Client: My target is an SCP domain-containing protein from Chloroflexota: MTKFRQILFIYVLLSLATVTNLATRVNADTLPNKVYLPIVLNPPCLTAAEEAQLAQLLGQDPQQQRPSLTCNYILAQVARDRAADMAERKYFSHVNPDGYGPNYLVEQAGYVLPDYYGDDPKANYIESIAAGNSTATATWQQQWMNSPSHREHLLGLNDFYKNQIEYGIGYAYDPDSPYKYYWVVITAQPGP

My starting design is an 82-residue minibinder: SEEEIEAIRKEILVQIEILRYGLKELEKEIKEDGGDPEKLRIVEITRKYLEYVENNIEDFSLETLQIIYQINLVLINALLPS

A model of the two together, with the target as the first chain:
């Protein structure tokens, strides 16, 4: 139902369309992270231009309520693996084909969540996903920021999400996948 | 420029591939949920729009291509999973 109303609104908006400046999808200058010694000890947190651009959108949104957001390398690896897995195994869900949600996956990777997150292997209290847009800007602005539940998670709009001050970002491009472009943001509160 | 026009044509054709897949999945959901004719008509209108853009992709000006690209971003947002 919601998808049909949005599509119908698009056709109404088409009749109202105005000329817009389309300086879109120019991501000419993304600098790699130059952190070699920490990379040897810990995997790099942001490994692609698309991940870095999404991290900037997440952290610098003026409506972001978190007092800080710090990239955690375990969350980043899980987010990246999630994006790649959805593309490779051709699904779109917080629960993977093996029956595991993102809470379970970050704990299996060594990230300790607070006890009150529970132990349901299918739970998702930490992840937002999107697919189909080729840029971080379009994914952030056109998909997630138009969704109340994603806004609540990504902008930290309640105390539960606001306490999730660590993050990881995943991006995957696969021309053989159904949606081509897959995006994952994980935010989590580190446990004791 | 001709390079700019060709680049945006390629991007629009990729958007069309993605949208066709998303429409196929949406149509499947509609049919499983009783086959509401109004919803199926919206899917058909969207397919005809995509077909029109694809068949005429070589004939659009840069300005028109830029508008189509933005329209397709809005369609992707409305149709694609998140």
């Amino acid at each position: 139902m919601t998808k049909f109303r949005q599509i119908l609104f698009i056709y109404v908006l088409l009749s109202l369309a105005t000329v817009t400046n389309l300086a879109t999808r120019v991501n000419a200058d993304t600098l790699p992270n130059k952190v070699y010694l920490p990379i040897v000890l810990n995997p790099p947190c942001l490994t692609a231009a698309e991940e870095a651009q999404l991290a900037q959108l997440l952290g610098q949104d003026p409506q972001q309520q978190r007092p800080s957001l710090t990239c955690n390398y375990i969350l980043a690896q899980v987010a990246r693996d999630r994006a790649a897995d959805m593309a490779e195994r051709k699904y779109f869900s917080h629960v993977n084909p093996d029956g595991y949600g993102p809470n379970y996956l970050v704990e299996q990777a060594g990230y300790v969540l607070p006890d009150y997150y529970g132990d349901d292997p299918k739970a998702n209290y930490i992840e937002s996903i999107a697919a189909g847009n080729s840029t971080a800007t379009a994914t952030w602005q056109q998909q997630w920021m138009n969704s109340p539940s994603h806004r609540e998670h990504l902008l930290g709009l309640n105390d539960f999400y606001k306490n999730q001050i660590e993050y990881g970002i995943g991006y995957a491009y696969d021309p053989d996948s159904p949606y081509k472009y897959y995006w994952v943001v994980i935010t989590a509160q580190p446990g004791p | 420029s001709e390079e700019e026009i060709e680049a945006i044509r390629k991007e629009i054709l990729v958007q069309i591939e993605i949208l066709r897949y998303g429409l196929k999945e949406l149509e499947k959901e509609i049919k499983e949920d009783g086959g509401d004719p109004e919803k199926l008509r919206i899917v058909e209108i969207t397919r005809k729009y995509l077909e029109y853009v694809e068949n005429n992709i070589e004939d659009f000006s840069l300005e028109t291509l830029q508008i189509i690209y933005q329209i397709n971003l809005v369609l992707i947002n409305a149709l694609l999973p998140s």

How does it sit?

Consultant: Its helix 1 lies against target residues Pro178 to Tyr181, and helix 2 follows the target's N-terminal helix. Helix 3 touches both that helix and the region around target Gly132 and Gln142, while the tail loop reaches target Phe92. All structures and binding effects here are computed, not measured.

Client: In helix 3, Leu73 grazes target Asn133 and Ala138, and Leu75 rests on target Ile10. Would the L73K, L75M mutant be predicted to bind less well than the start?

Consultant: Yes, weaker binding is predicted. No reliable pose emerges. Lysine's charge may be unwelcome here, but either replacement could be responsible.

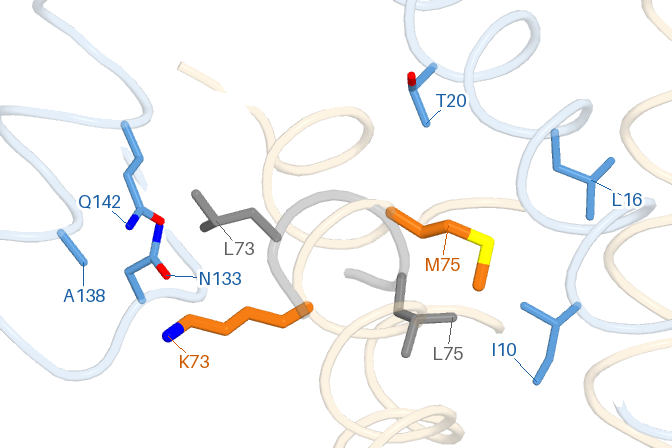
L75M and L73K (old side chains gray, new orange), with target residues including Ile10, Asn133 and Ala138 in blue. Here and below, any dashes link polar atoms that lie close in one sampled model; the description keeps to bonds found in a majority of the models.

Client: Tail residue Leu80 contacts target Gly132 and Tyr179. What is your best estimate of whether L73I with L80I strengthens, weakens or preserves binding?

Consultant: Strengthens, by this estimate, and both carry forward. Ile73 meets target Gln142, and Ile80 sits against target Ala131 and Tyr179. Branching nearer the backbone may fit better at one or both sites.

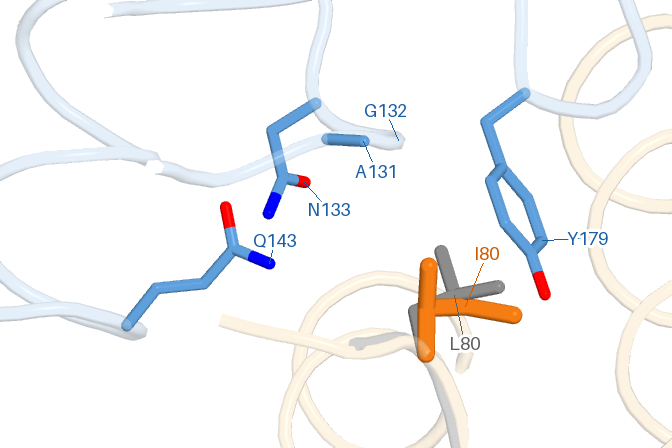
L80I beside target Ala131, Gly132 and Tyr179.

Client: Ile18, in helix 1, nestles among target Gly132, Tyr179, Lys180 and Tyr181. Can you tell me whether I18Y improves or worsens binding?

Consultant: Worsens it greatly, the prediction says. The mutant has no dependable placement, perhaps because tyrosine's ring is too large for that space.

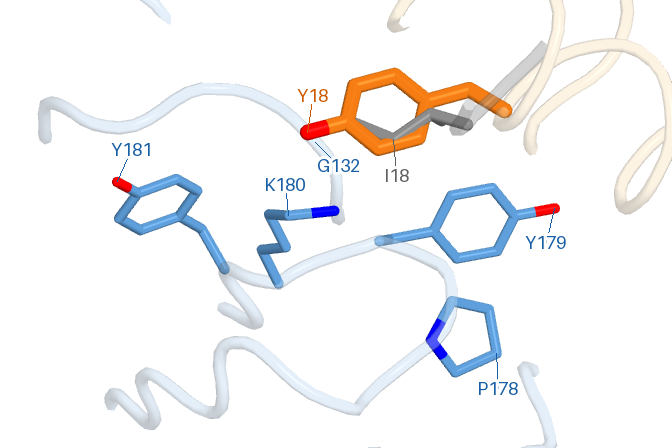
I18Y with target Gly132 and Pro178 to Tyr181.

Client: In helix 2, Thr46 hydrogen-bonds to target Tyr11, which Tyr49 brushes. Asn77, in helix 3, bonds to the backbone of target Gln142. I was wondering whether T46W, Y49T and N77Q make a weaker binder.

Consultant: Yes, a weaker binder is predicted. Trp46 contacts target Ile7, Ile10 and Tyr11, Thr49 meets target Tyr11 and Leu14, and Gln77 bonds to target Gln6. These and other new contacts may not repay the loss of the original hydrogen bonds.

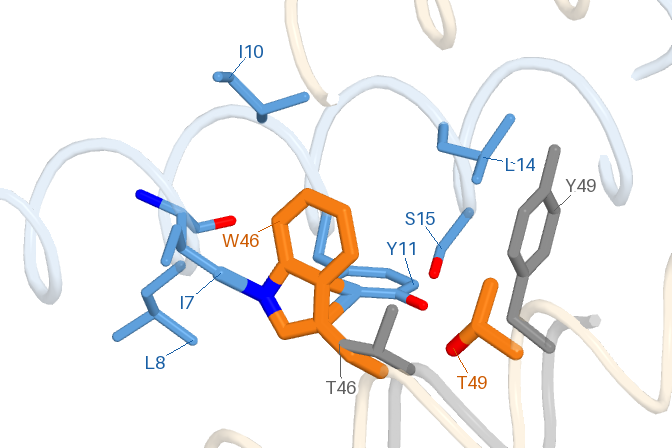
T46W and Y49T near target Ile7, Tyr11 and Leu14.

Client: Returning to binder Ile18, between target Gly132 and the Tyr179 loop, would I18N strengthen the grip?

Consultant: No, it sharply weakens the predicted grip, leaving no trustworthy pose. Asparagine is near isoleucine in size but polar, suggesting that this site needs a hydrophobic side chain.

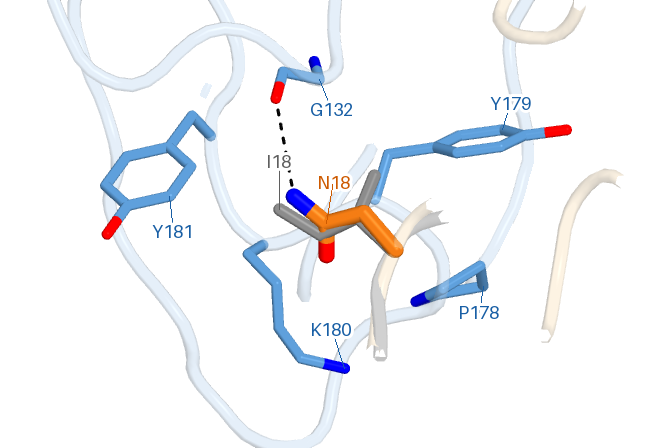
I18N with target Gly132, Tyr179 and Lys180.

Client: Binder Tyr49 skims target Tyr11, Ile71 in helix 3 touches target Leu14, and Ile80 meets target Ala131 and Tyr179. Would the Y49F, I71L, I80V mutant be expected to bind less well than the best design so far?

Consultant: No, comparable binding is expected, and these replacements are not kept. Phe49 and Leu71 touch target Leu14, while Val80 retains isoleucine's partners. Such conservative changes probably preserve the hydrophobic fit.

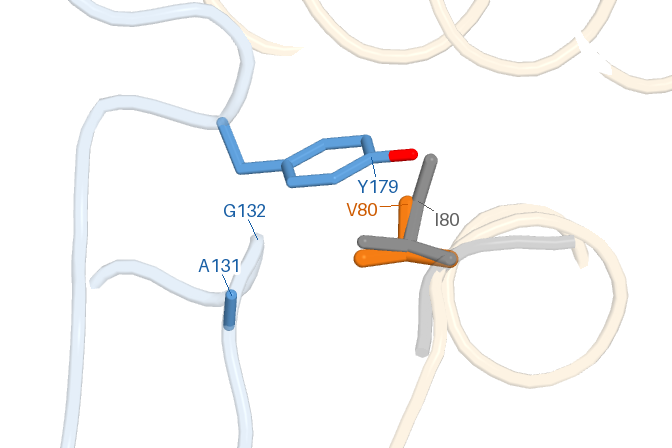
I80V beside target Ala131, Gly132 and Tyr179.

Client: Binder Leu75 lies on target Ile10. Could you estimate whether L75R strengthens, weakens or preserves binding?

Consultant: Weakens it greatly, by this estimate. Arg75 finds no lasting partner, so the mutant apparently trades a useful hydrophobic contact for an unhelpful charge.

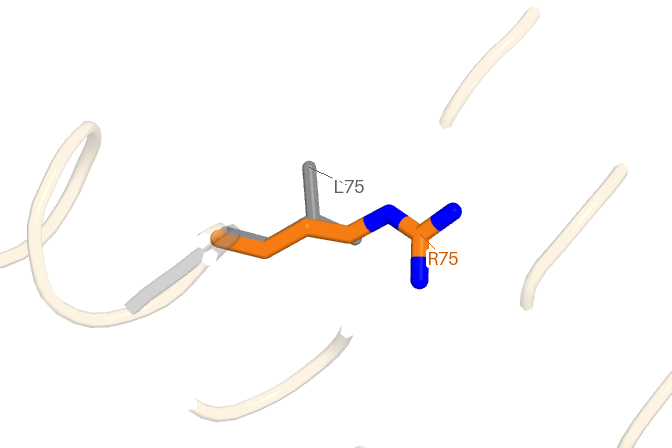
L75R, with the old binder overlaid on the new pose and no target residue near enough to draw.

Client: In helix 1, Tyr21 leans on target Pro178 and Tyr179, and Leu26 on target Phe4. Does Y21R with L26F improve or worsen binding?

Consultant: Worsens it considerably, as modelled. Arg21 keeps only target Pro178, and Phe26 meets target Ile7 instead. Losing the aromatic contact with target Tyr179 is a plausible cause, though neither replacement is isolated.

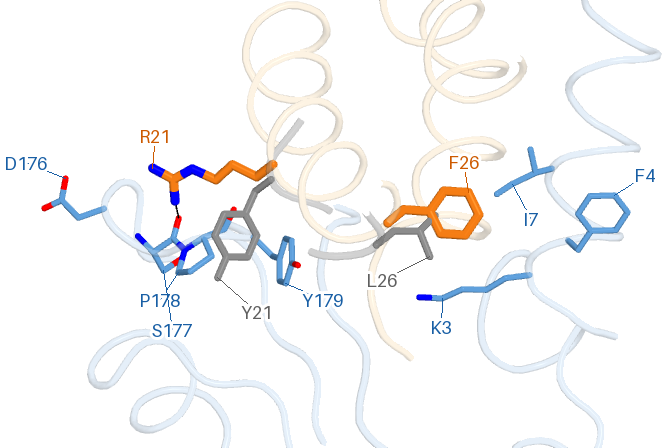
Y21R and L26F with target Phe4, Ile7, Pro178 and Tyr179.

Client: Tail residue Pro81 touches target Phe92 and Tyr179. Might you tell me if P81Q makes this a weaker binder?

Consultant: Not weaker; it is predicted to be stronger, and P81Q carries forward. Gln81 only grazes target Phe92, but binder Ile80 and Ser82 now settle against that ring, and Ser82 hydrogen-bonds to the backbone of target Ile129. Removing proline's constraint probably lets the tail rearrange.

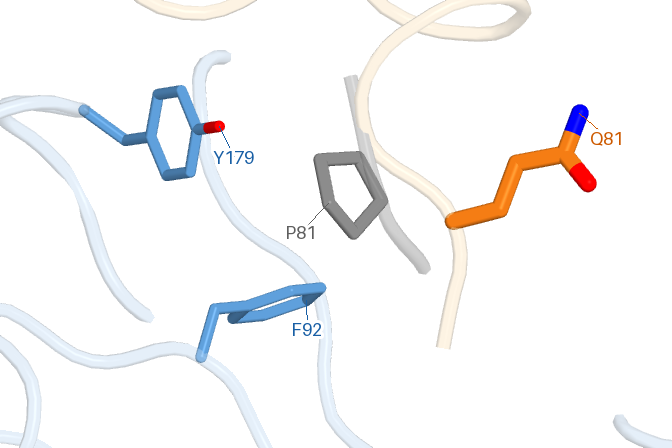
P81Q near target Phe92 and Tyr179.

Client: Along helix 1, Val14 just reaches target Lys180 and Tyr181, Ile18 lies by target Gly132, and Tyr21 covers target Pro178 and Tyr179. Would V14I, I18V and Y21F strengthen the grip?

Consultant: Yes, they strengthen predicted binding, and all three carry forward. Ile14 sits firmly against target Lys180 and Tyr181, Val18 holds target Gly132, Tyr179 and Lys180, and Phe21 keeps tyrosine's partners. Growth at 14 may complement shrinkage at 18, but the credit cannot be divided.

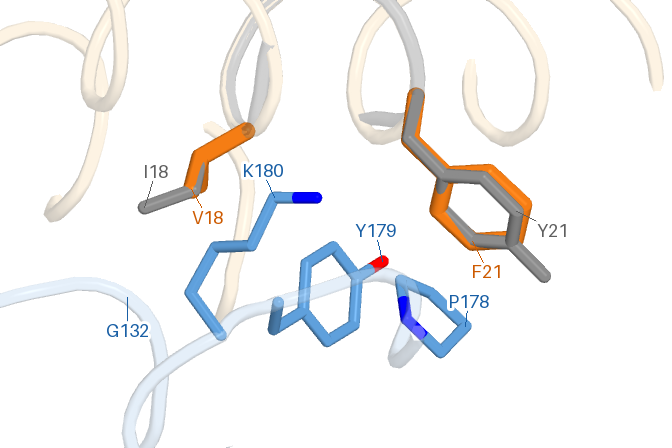
I18V and Y21F with target Gly132 and Pro178 to Lys180, the old binder overlaid on the new pose.

Client: Lys39, in helix 2, touches target Phe4, Ile73 touches target Ala138 and Gln142, and Leu75 touches target Ile10. Would the K39Y, I73P, L75I mutant be predicted to bind less well than the best design so far?

Consultant: Yes, much weaker binding is predicted. The binder shifts, Tyr39 and Ile75 lack stable contacts, and Pro73 retains only target Gln142. Proline may distort helix 3, though the other replacements could contribute.

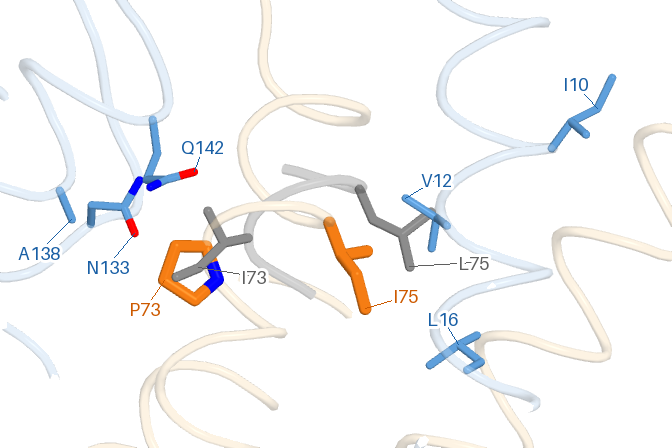
I73P and L75I with target Ile10, Ala138 and Gln142.

Client: Ile45, in helix 2, meets target Tyr11, and Gln81 now rests on target Lys3. What is your best estimate for binding with I45F and Q81P?

Consultant: It weakens, by this estimate. Phe45 still meets target Tyr11, and Pro81 returns to target Phe92 and Tyr179. Binder Ile80 and Ser82 lose target Phe92, and the bond to target Ile129 disappears. This reverses the earlier tail rearrangement, making proline the likelier cause.

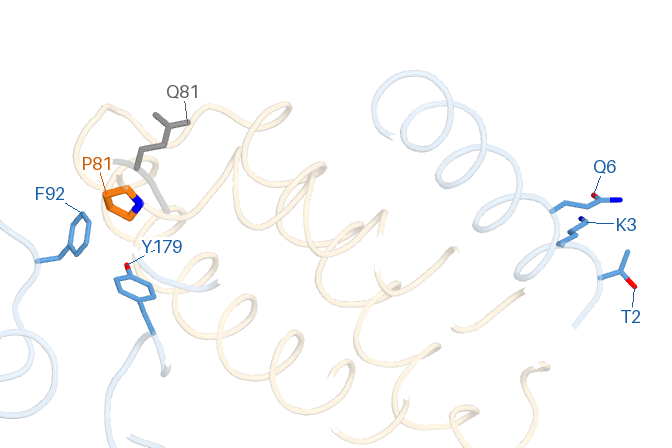
Q81P with target Lys3, Phe92 and Tyr179.

Client: Ile42, in helix 2, contacts target Ile7, and Ala78, in helix 3, contacts target Gln6. Can you tell me whether I42W with A78E improves or worsens binding?

Consultant: Worsens it severely in the prediction, with no convincing pose. Either larger side chain might crowd the target's N-terminal helix.

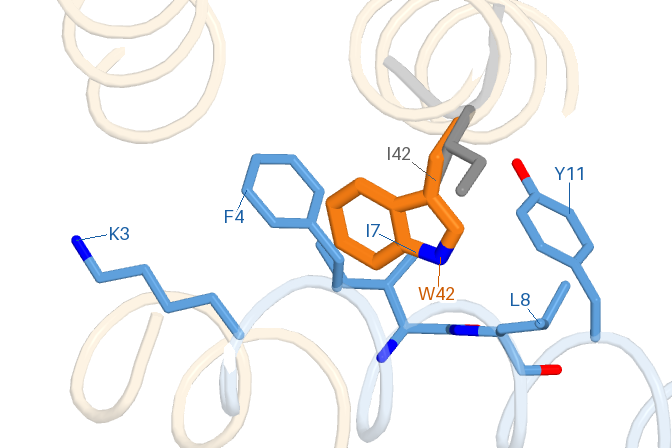
I42W near target Phe4, Ile7 and Tyr11, the mutant overlaid on the earlier design's pose.

Client: Ile76, in helix 3, lies against target Gly132. I was wondering whether I76Q makes a weaker binder.

Consultant: Yes, a far weaker one is expected. Gln76 still touches target Gly132 and hydrogen-bonds to its backbone and to target Asn133, while binder Ile73 loses target Ala138. The new bonds probably cannot repay stripping water from an amide and giving up hydrophobic packing.

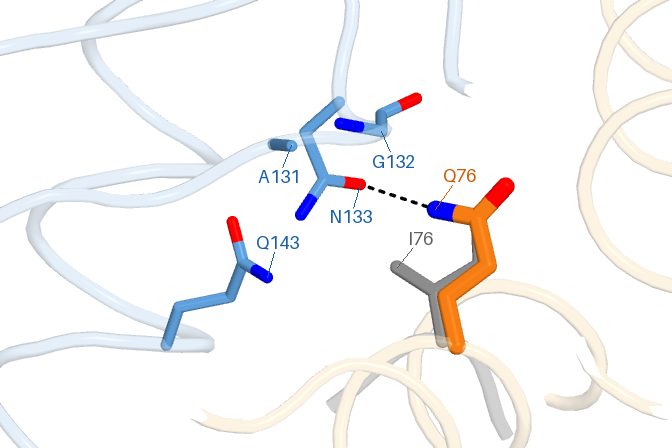
I76Q beside target Ala131, Gly132 and Asn133.

Client: The binder's terminal Ser82 touches target Phe92 and hydrogen-bonds to target Ile129 and His150. Would S82F strengthen the grip?

Consultant: No, it greatly weakens the modelled grip. Phe82 spreads over target Phe92, Ser93, His94 and Ile129, but both hydrogen bonds vanish and the binder moves. A small polar residue seems to suit this spot better.

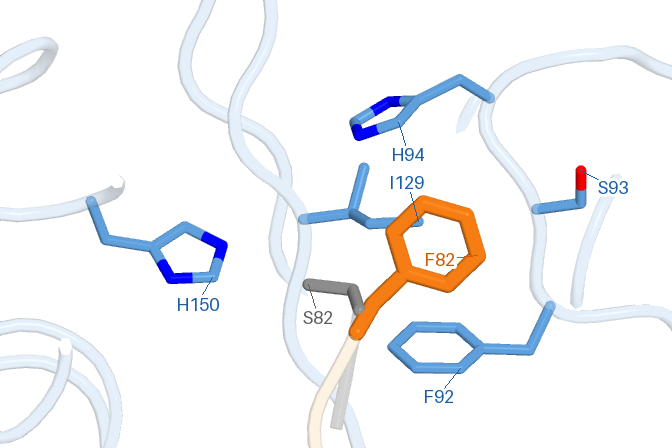
S82F with target Phe92, His94, Ile129 and His150.

Client: Glu11, in helix 1, hydrogen-bonds to target Ser134, while binder Ile71 and Ile76 touch target Leu14 and Gly132, respectively. Would the E11N, I71V, I76N mutant be expected to bind less well than the best design so far?

Consultant: Yes, far weaker binding is expected. Asn11 has no steady partner, Val71 keeps target Leu14, and Asn76 bonds to the backbone of target Ala131. Polarity at 76 may again be costly, as may the lost bond at 11.

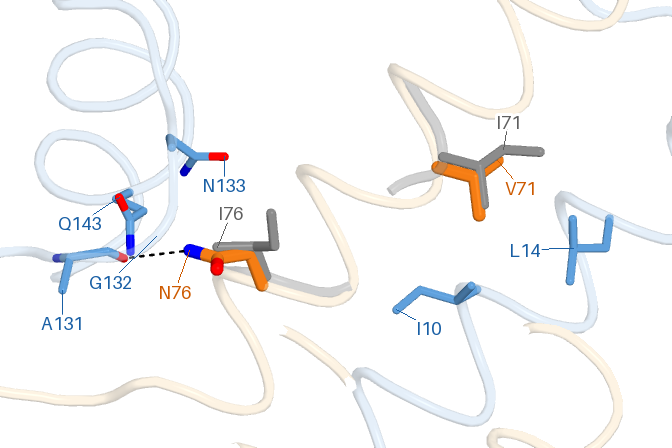
I76N and I71V with target Leu14, Ala131 and Gly132.

Client: In helix 3, Gln70 has no regular target contact, Ile76 covers target Gly132, and Ala78 meets target Gln6. Would you estimate that Q70R, I76E and A78G strengthen, weaken or preserve binding?

Consultant: They weaken it greatly, by this estimate. No pose is reliable enough to show why, but burying a charge at 76 or loosening the helix with glycine could hurt.

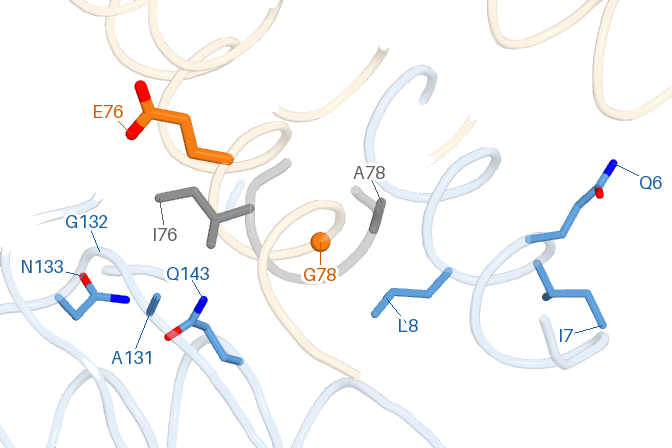
I76E and A78G with target Gln6, Gly132 and Asn133.

Client: Given binder Glu11's bond to target Ser134, and Gln70's lack of a partner, does E11W with Q70T improve or worsen binding?

Consultant: Worsens it substantially, as computed, and the placement becomes uncertain. Tryptophan may sacrifice that bond, or threonine may destabilize helix 3.

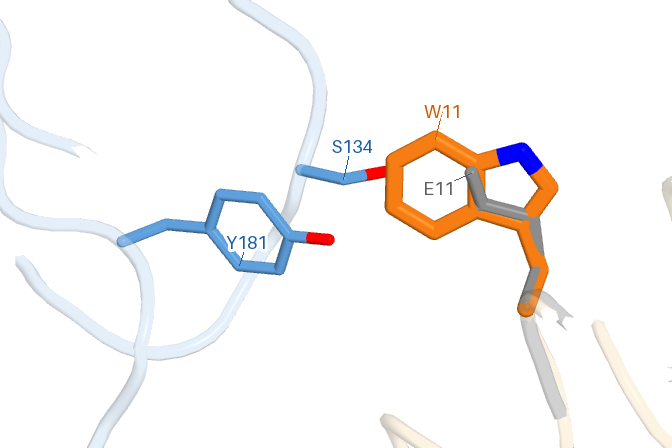
E11W near target Ser134 and Tyr181, the mutant overlaid on the earlier design's pose.

Client: Which design comes out best overall?

Consultant: The one carrying V14I, I18V, Y21F, L73I, L80I and P81Q. It is predicted to bind far better than the start, with a confidently modelled interface: SEEEIEAIRKEILIQIEVLRFGLKELEKEIKEDGGDPEKLRIVEITRKYLEYVENNIEDFSLETLQIIYQINIVLINALIQS

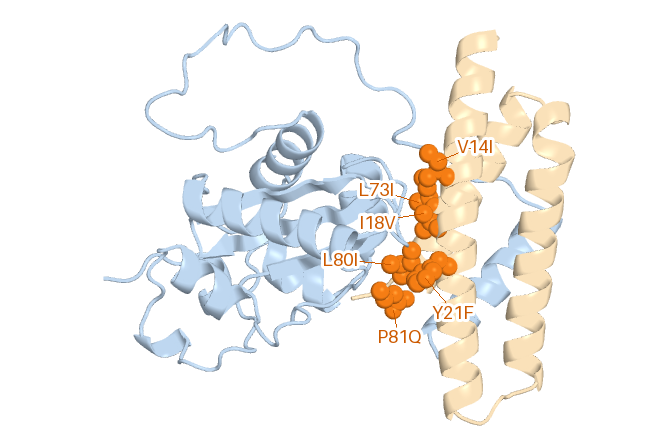
The final complex, with the target pale blue, the binder pale orange and side chains that differ from the start as orange spheres.

Client: So what does this target want from a binder?

Consultant: The predictions favor closely fitted hydrophobic side chains on two surfaces. Around target Gly132 and Pro178 to Tyr181, they favor aliphatic residues at binder positions 14, 18, 76 and 80 and an aromatic ring at 21, with Ile73 nearby on target Ala138 and Gln142. Along the target's N-terminal helix, they favor keeping binder Ile42, Ile45, Ile71, Leu75 and the small Ala78.

Polar contacts complete the favored design: Glu11 to target Ser134, Thr46 to target Tyr11, and salt bridges from Glu17 and Glu29 to target Lys180 and Lys3. In the tail, Gln81 appears to let Ser82 bond to target Ile129 and His150.

The predictions argue against a bulky or polar residue at 18, arginine at 75, polar residues at 76, proline at 81 and a large ring at 82. Extra contacts alone are a poor guide, since several mutants gain them and still lose predicted affinity.